Biochemist: Which surface of this Streptomyces DUF6221 family protein does the nanobody cover?

The target: MTDIADFLRARYTEDRARVGQWHDLECDIHEHLGGDLAGAIAAAEMLSAVPGAVCSCGGPESVLADLDAKERIVNDFAEASRCWDPDPETWYEVADGCAAALHRALRLLAVPFAAHPDYDARWRP

The starting nanobody: QVQLVESGGGLVQPRGSLRLSCAASGFTEPPYLMSWYRQAPGKEREMVSTIVLFFGPTNYSDSVKGRFTISRDNAKNTVYLHMNSLKPEDTAVYYCNARTESERPWGQGTQVTVSS

Backbone model:
């Protein structure tokens, strides 16, 4: 089990839990709230309960789409069966090329998290 | 300095078992793949087993499938070769190899002898 793939999955899970925080400061929700904390809480709860009520900024949807793509890179590419499916004559050339490319991609994806305490400085590309 | 240190070799009876270890140290960049090779006297070095370290896919030569298992210790950059149902034809020097983006170091080898 690789540490870098597990590290990235954990970071993306954390980012996914905070996706609602990535609205534009001037979006309809924030302008409606007007700095009133009690009103802000009520409006957020009301938004979830009102059919058709959406934030105009599109921030959370964009962040979710980005997270989905990154998680696919970690999971699907790492599990690509053709790379790891042995043909004894060519197996290690194919697996070596795939592993090298994926390892570099994962190291690049980990860069935004370089300050995290579980980050391994040797991952730096 | 990059080092691979094999251990666990020795003399064993047929149908016996051994566990080889390969500990990797001194890497400035993490290895992504580690392999066991073996070389019997008068023969070419051949791949025995390989593991992709960051995900865990494994592969084995046909001659050892079902008898040998490669595994890793996530924290220590160490791989193991669990060798069961050993045969005289498994007698060889076993070498560990690692791959990083820039290096492909080899260990010094450990002798496995299966005597009848």
């Amino acid at each position: 089990m690789t540490d870098i793939a597990d590290f990235l999955r954990a970071r993306y899970t954390e980012d996914r839990a905070r996706v609602g925080q990535w609205h534009d400061l001037e979006c309809d929700i924030h302008e409606h709230l007007g700095g009133d904390l009690a009103g802000a809480i009520a409006a957020a709860e009301m938004l979830s309960a009102v059919p058709g009520a959406v934030c105009s900024c599109g921030g959370p949807e964009s962040v979710l789409a980005d997270l989905d793509a990154k998680e696919r890179i970690v999971n699907d590419f790492a599990e690509a069966s053709r790379c790891w499916d042995p043909d004894p004559e060519t197996w290690y050339e194919v697996a070596d090329g795939c592993a090298a490319a994926l390892h570099r991609a994962l190291r690049l994806l980990a860069v935004p998290f370089a300050a995290h305490p579980d980050y391994d400085a040797r991952w730096r590309p | 300095q990059v080092q691979l240190v094999e251990s666990g070799g020795g003399l064993v009876q047929p149908r016996g078992s051994l566990r080889l270890s390969c500990a990797a140290s001194g890497f400035t960049e993490p290895p992504y793949l580690m392999s066991w090779y073996r070389q019997a006297p008068g023969k070419e070095r051949e791949m025995v087993s390989t593991i992709v370290l960051f995900f865990g896919p494994t592969n084995y030569s046909d001659s050892v499938k079902g008898r040998f298992t490669i595994s890793r210790d996530n924290a220590k950059n160490t791989v193991y070769l669990h060798m069961n149902s050993l045969k005289p034809e498994d007698t060889a020097v076993y070498y560990c190899n690692a791959r990083t983006e820039s290096e492909r170091p080899w260990g010094q080898g450990t002798q496995v002898t299966v005597s009848s």

Structural biologist: A mostly helical face, with hydrophobic residues such as W84, W91 and L102 alongside charged ones such as D96 and R107. Numbering runs sequentially along each chain, without an antibody scheme. All structures and binding outcomes here are computed rather than measured.

Biochemist: With the starting nanobody as the baseline, what happens to binding with Y32R and T50W?

Structural biologist: Predicted binding decreases. Arginine turns a hydrogen bond to target D96 into a salt bridge but loses the tyrosine's contact with H103. Tryptophan keeps target W91 and adds Y92 and A95. Extra contacts need not help, though either mutation could be responsible.

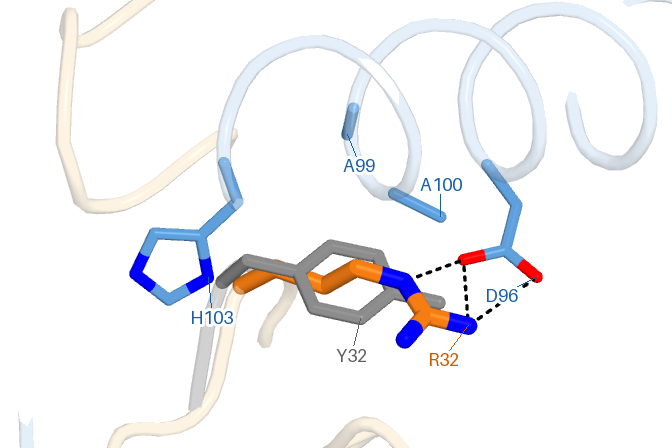
Y32R near target D96, A99, A100 and H103, with the old side chain gray, the new one orange and target residues blue. The close-ups each come from a single predicted structure, whose polar contacts are dashed; the discussion ignores those that don't recur across predictions.

Biochemist: How does the F54I variant rank against the baseline?

Structural biologist: About level in the predictions, so it isn't kept. Phenylalanine lies against target A99, L102, H103 and L106. Isoleucine retains only H103 and L106, which apparently suffices.

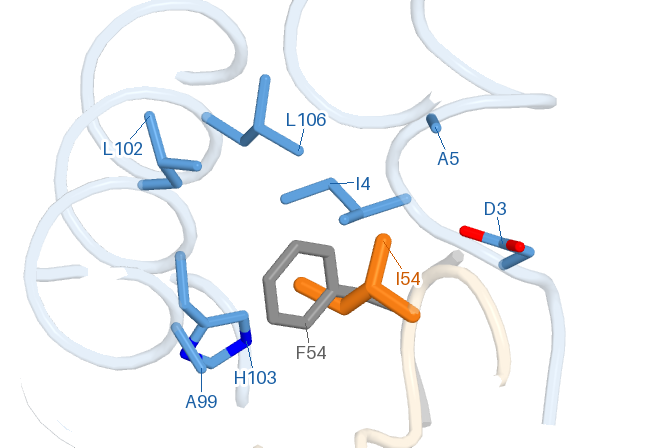
F54I beside target A99, L102, H103 and L106.

Biochemist: Do L53Y and F54T leave the target bound more firmly?

Structural biologist: No, far less firmly, the model predicts, and no reliable pose emerges. Binder L53 has no steady contact to lose. Small, polar threonine may suit F54's hydrophobic site poorly, but the tyrosine could also interfere.

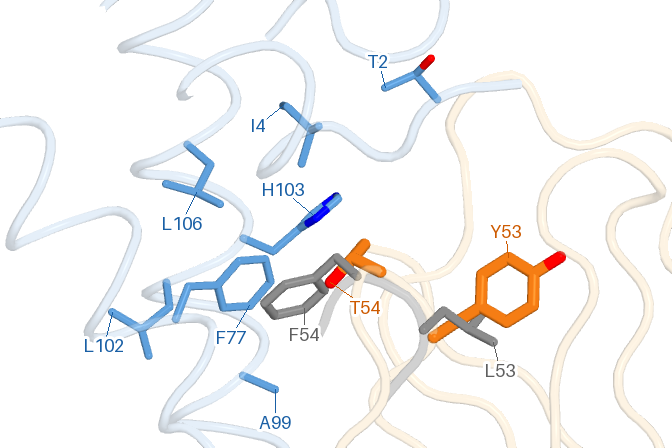
L53Y and F54T near target I4, L102, H103 and L106.

Biochemist: How would you characterise P30D?

Structural biologist: Improved predicted binding, making it the new baseline. Like proline, aspartate rests against target H103, R122 and W123. It adds hydrogen bonds to H103 and W123, plus a salt bridge and a backbone hydrogen bond with R122. These probably outweigh repulsion from nearby target D120.

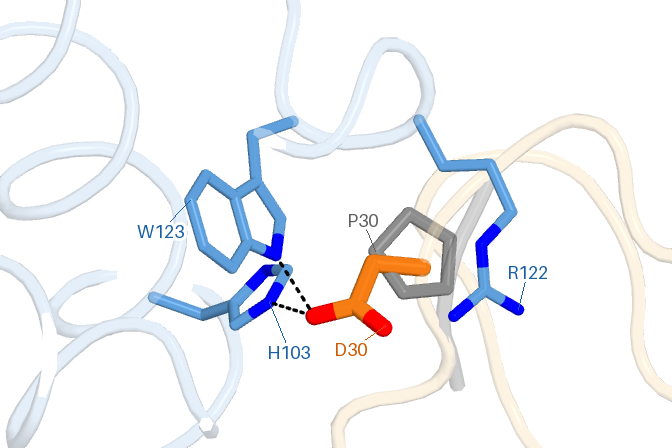
P30D with target H103, R122 and W123.

Biochemist: What does F55L do to complex formation?

Structural biologist: It is predicted to have little effect, so the baseline stands. Phenylalanine here touches target A5, V74, A78, L102 and L106, while leucine meets A78, W84 and L102, seemingly an even hydrophobic trade.

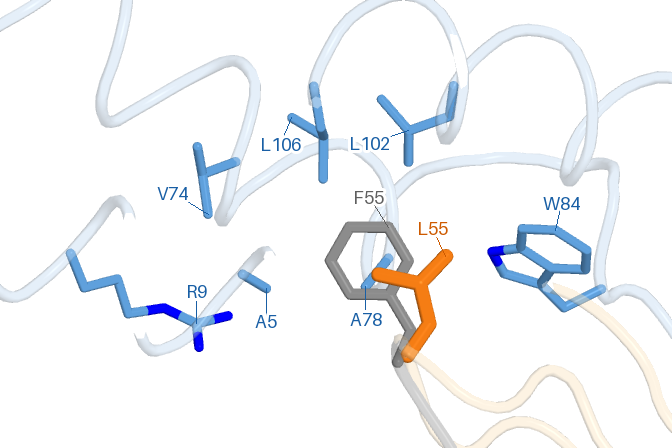
F55L among target V74, A78, W84 and L102.

Biochemist: What happens with T28S and V52L?

Structural biologist: Predicted binding falls sharply, leaving no dependable pose. In the baseline, binder T28 only grazes target R122, whereas binder V52 sits against target W84 and A99. Leucine may be too bulky there, but neither mutation is tried alone.

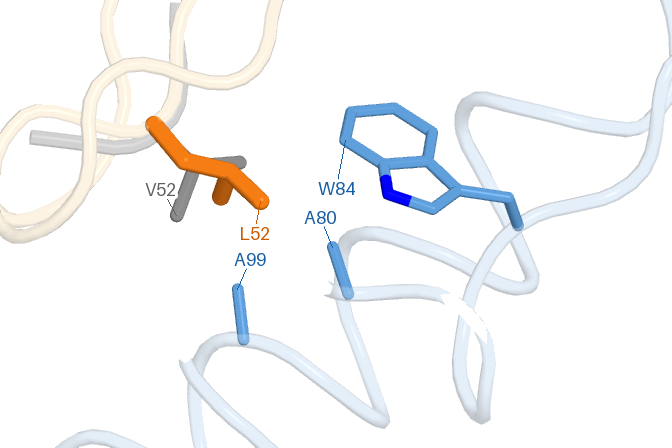
V52L near target A80, W84 and A99.

Biochemist: Where does the binder's R104S variant rank?

Structural biologist: Above the baseline in predicted binding, so it joins P30D. The arginine forms a salt bridge with target D96, while serine makes no steady contact. Elsewhere, binder T50 gains target Y92 and binder F55 loses target V74. These contacts don't readily explain the gain.

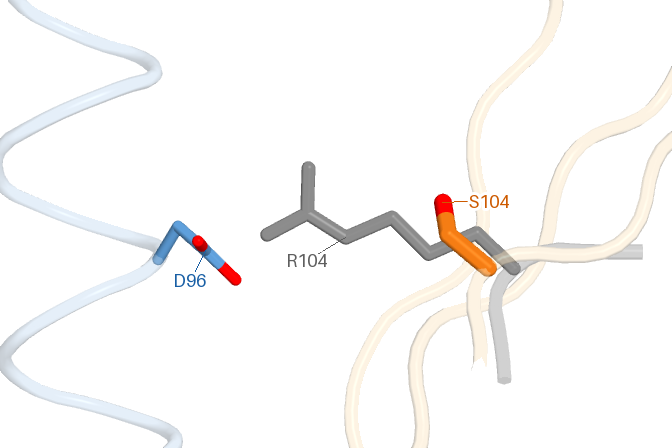
Binder R104S beside target D96.

Biochemist: Is the target held more firmly with D30E and F54L?

Structural biologist: No, about as firmly in the model, and neither is kept. Glutamate reproduces aspartate's bonds to target H103, R122 and W123, suggesting either acid serves. Leucine keeps target L102 and L106 but gives up A99 and H103.

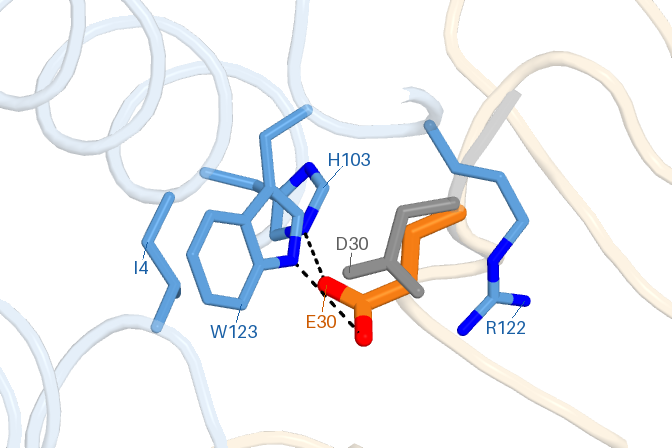
D30E with target H103, R122 and W123.

Biochemist: How would you describe the outcome of F55L with T58K?

Structural biologist: Essentially unchanged predicted binding, so both are dropped. Binder F55, now modelled against target F77, gives way to a leucine touching target A78, W84 and L102. Threonine and lysine alike merely brush target W91.

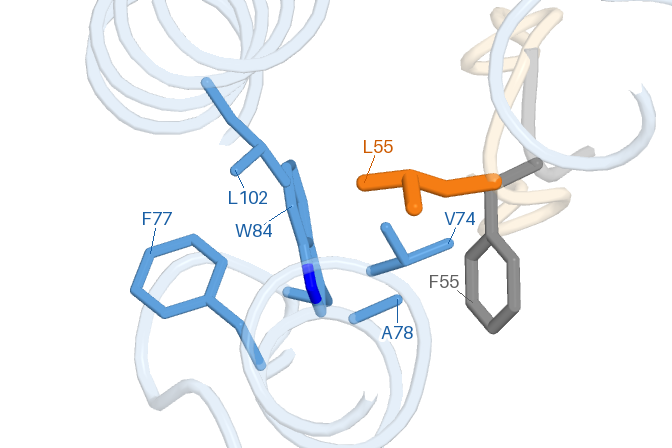
F55L among target F77, A78, W84 and L102.

Biochemist: What do you predict for complex formation with L33M?

Structural biologist: It is expected to be unaffected, and leucine stays. Both hydrophobic side chains lie against target Y92 and D96.

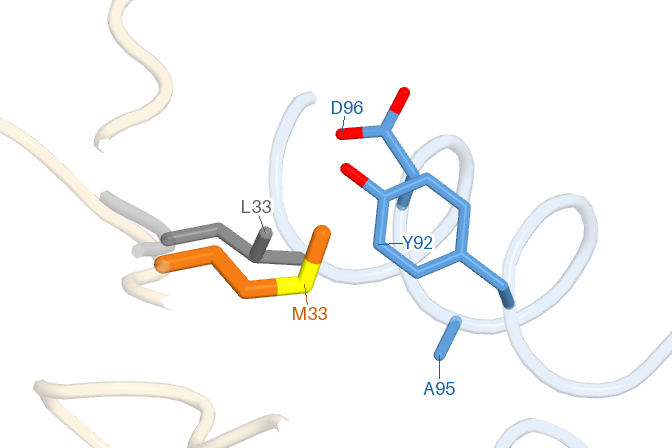
L33M beside target Y92, A95 and D96.

Biochemist: What happens to binding with N97F and E101S?

Structural biologist: It drops steeply in the predictions. Serine forfeits binder E101's salt bridges to target R104 and R107, while binder position 97 hardly reaches target Y92 with either residue. The lost charge pairing is a plausible cause, although the phenylalanine may contribute.

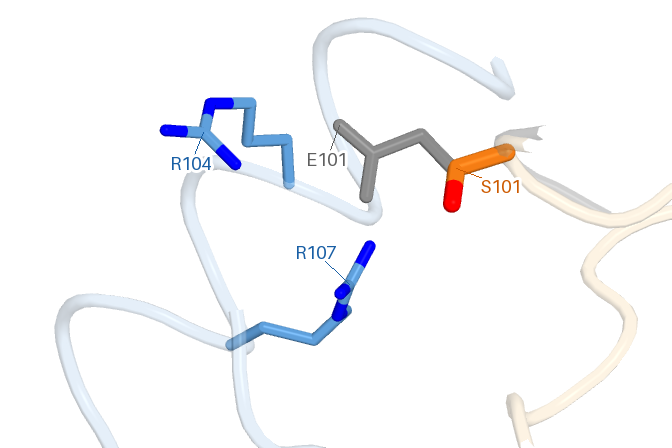
E101S with target R104 and R107.

Biochemist: How does the variant with Y32S and L53D rank?

Structural biologist: Far below the baseline in predicted binding, with no trustworthy pose. Serine is probably too short to replace tyrosine's hydrogen bond to target D96 and its packing against A99, A100 and H103. The new aspartate might also repel target D3, which the leucine skims.

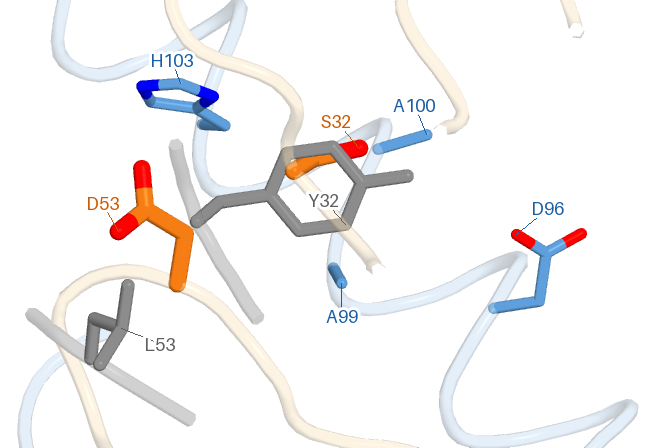
Y32S and L53D with target D96, A99, A100 and H103.

Biochemist: Do F55L and P57V give a firmer hold?

Structural biologist: Yes, firmer by prediction, and both enter the baseline. Leucine again exchanges target F77 for A78, W84 and L102. Valine keeps proline's contact with target W84 and adds A78. Since F55L alone is neutral in an earlier baseline, the gain probably comes from valine or the pairing.

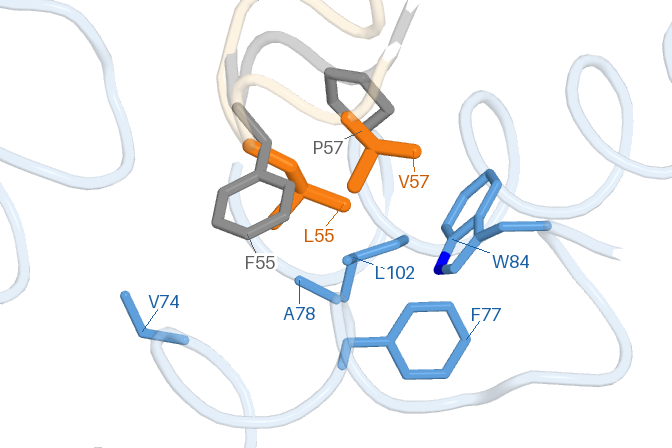
F55L and P57V among target F77, A78, W84 and L102.

Biochemist: How would you characterise L53M with F54L?

Structural biologist: Severely impaired predicted binding. Methionine finds no steady partner, and leucine touches target I4 and H103, losing A99, L102 and L106. Binder D30 also loses its hydrogen bond to target H103 and its backbone bond with target R122. F54L is tolerated alongside D30E, so methionine or the altered neighbours in the loop may matter.

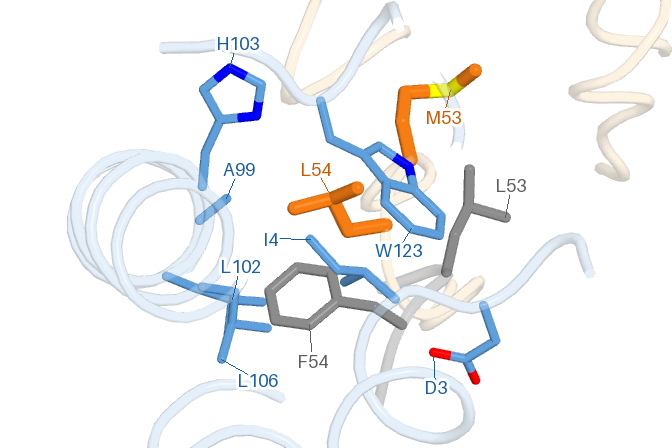
L53M and F54L near target I4, L102, H103 and L106.

Biochemist: How does D30P affect complex formation?

Structural biologist: It is predicted to be disfavoured. Proline still touches target H103, R122 and W123, but the hydrogen bonds and salt bridge vanish, supporting the idea that this site rewards polar bonding.

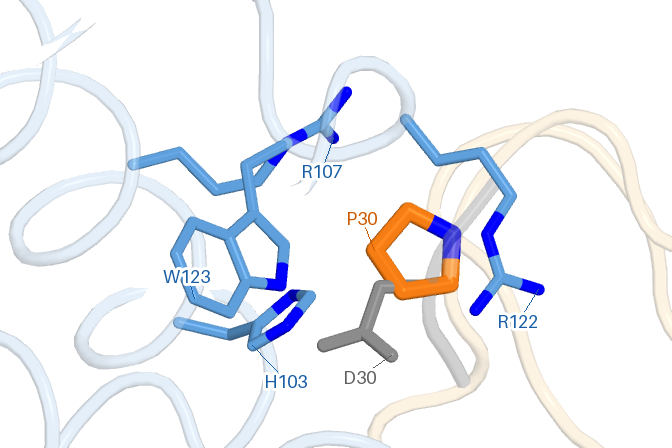
D30P with target H103, R122 and W123.

Biochemist: What happens with L55V?

Structural biologist: Predicted binding stays put, as does the baseline. The shorter valine keeps target A78 but no longer reaches W84 or L102, suggesting some latitude in size here.

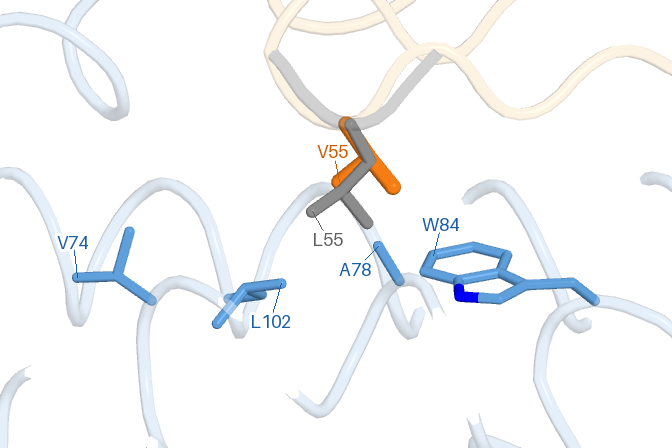
L55V near target A78, W84 and L102.

Biochemist: Where does L33M rank against the present baseline?

Structural biologist: Level again in the model, so it isn't kept. Methionine preserves leucine's contacts with target Y92 and D96 without finding a new partner.

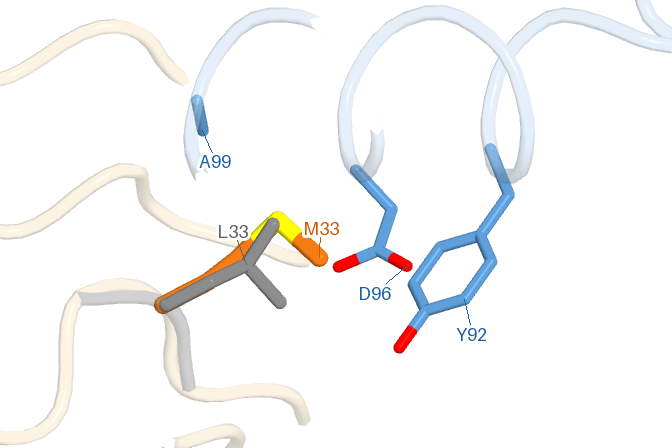
L33M beside target Y92, D96 and A99.

Biochemist: Which design is best overall?

Structural biologist: The one carrying P30D, F55L, P57V and R104S. It is predicted to bind far better than the start, with a confidently modelled interface.

Its sequence: QVQLVESGGGLVQPRGSLRLSCAASGFTEDPYLMSWYRQAPGKEREMVSTIVLFLGVTNYSDSVKGRFTISRDNAKNTVYLHMNSLKPEDTAVYYCNARTESESPWGQGTQVTVSS

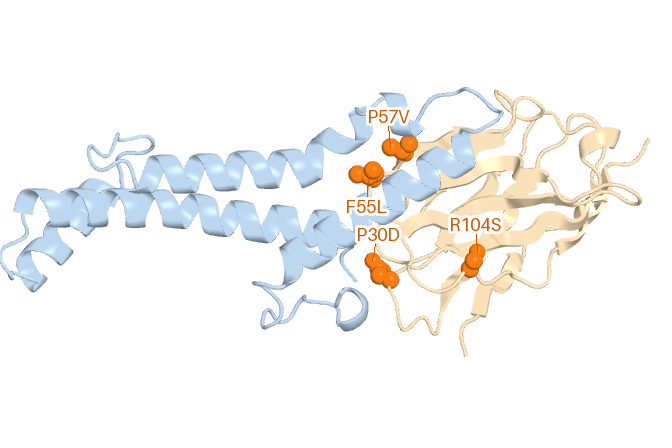
The final complex, with the target pale blue, the binder pale orange and side chains that differ from the start as orange spheres.

Biochemist: So what does this target want from a binder?

Structural biologist: The predictions favour matched charges beside a hydrophobic patch. On the binder, that means an acid at 30 for target H103, R122 and W123, glutamate at 101 for target R104 and R107, and tyrosine at 32 for target D96. Binder R99, never varied, also pairs with D96, yet serine beats arginine at binder position 104, so not every salt bridge pays.

Hydrophobic side chains at binder positions 52, 54, 55 and 57 cover target A78, W84, A99, L102 and L106. The favoured set is valine, phenylalanine, leucine and valine, with some freedom at 54 and 55.

The predictions argue against proline at 30. They also discourage enlarging binder V52, making position 54 polar, or replacing binder Y32, L53 or E101, though each of those warnings rests on paired mutations.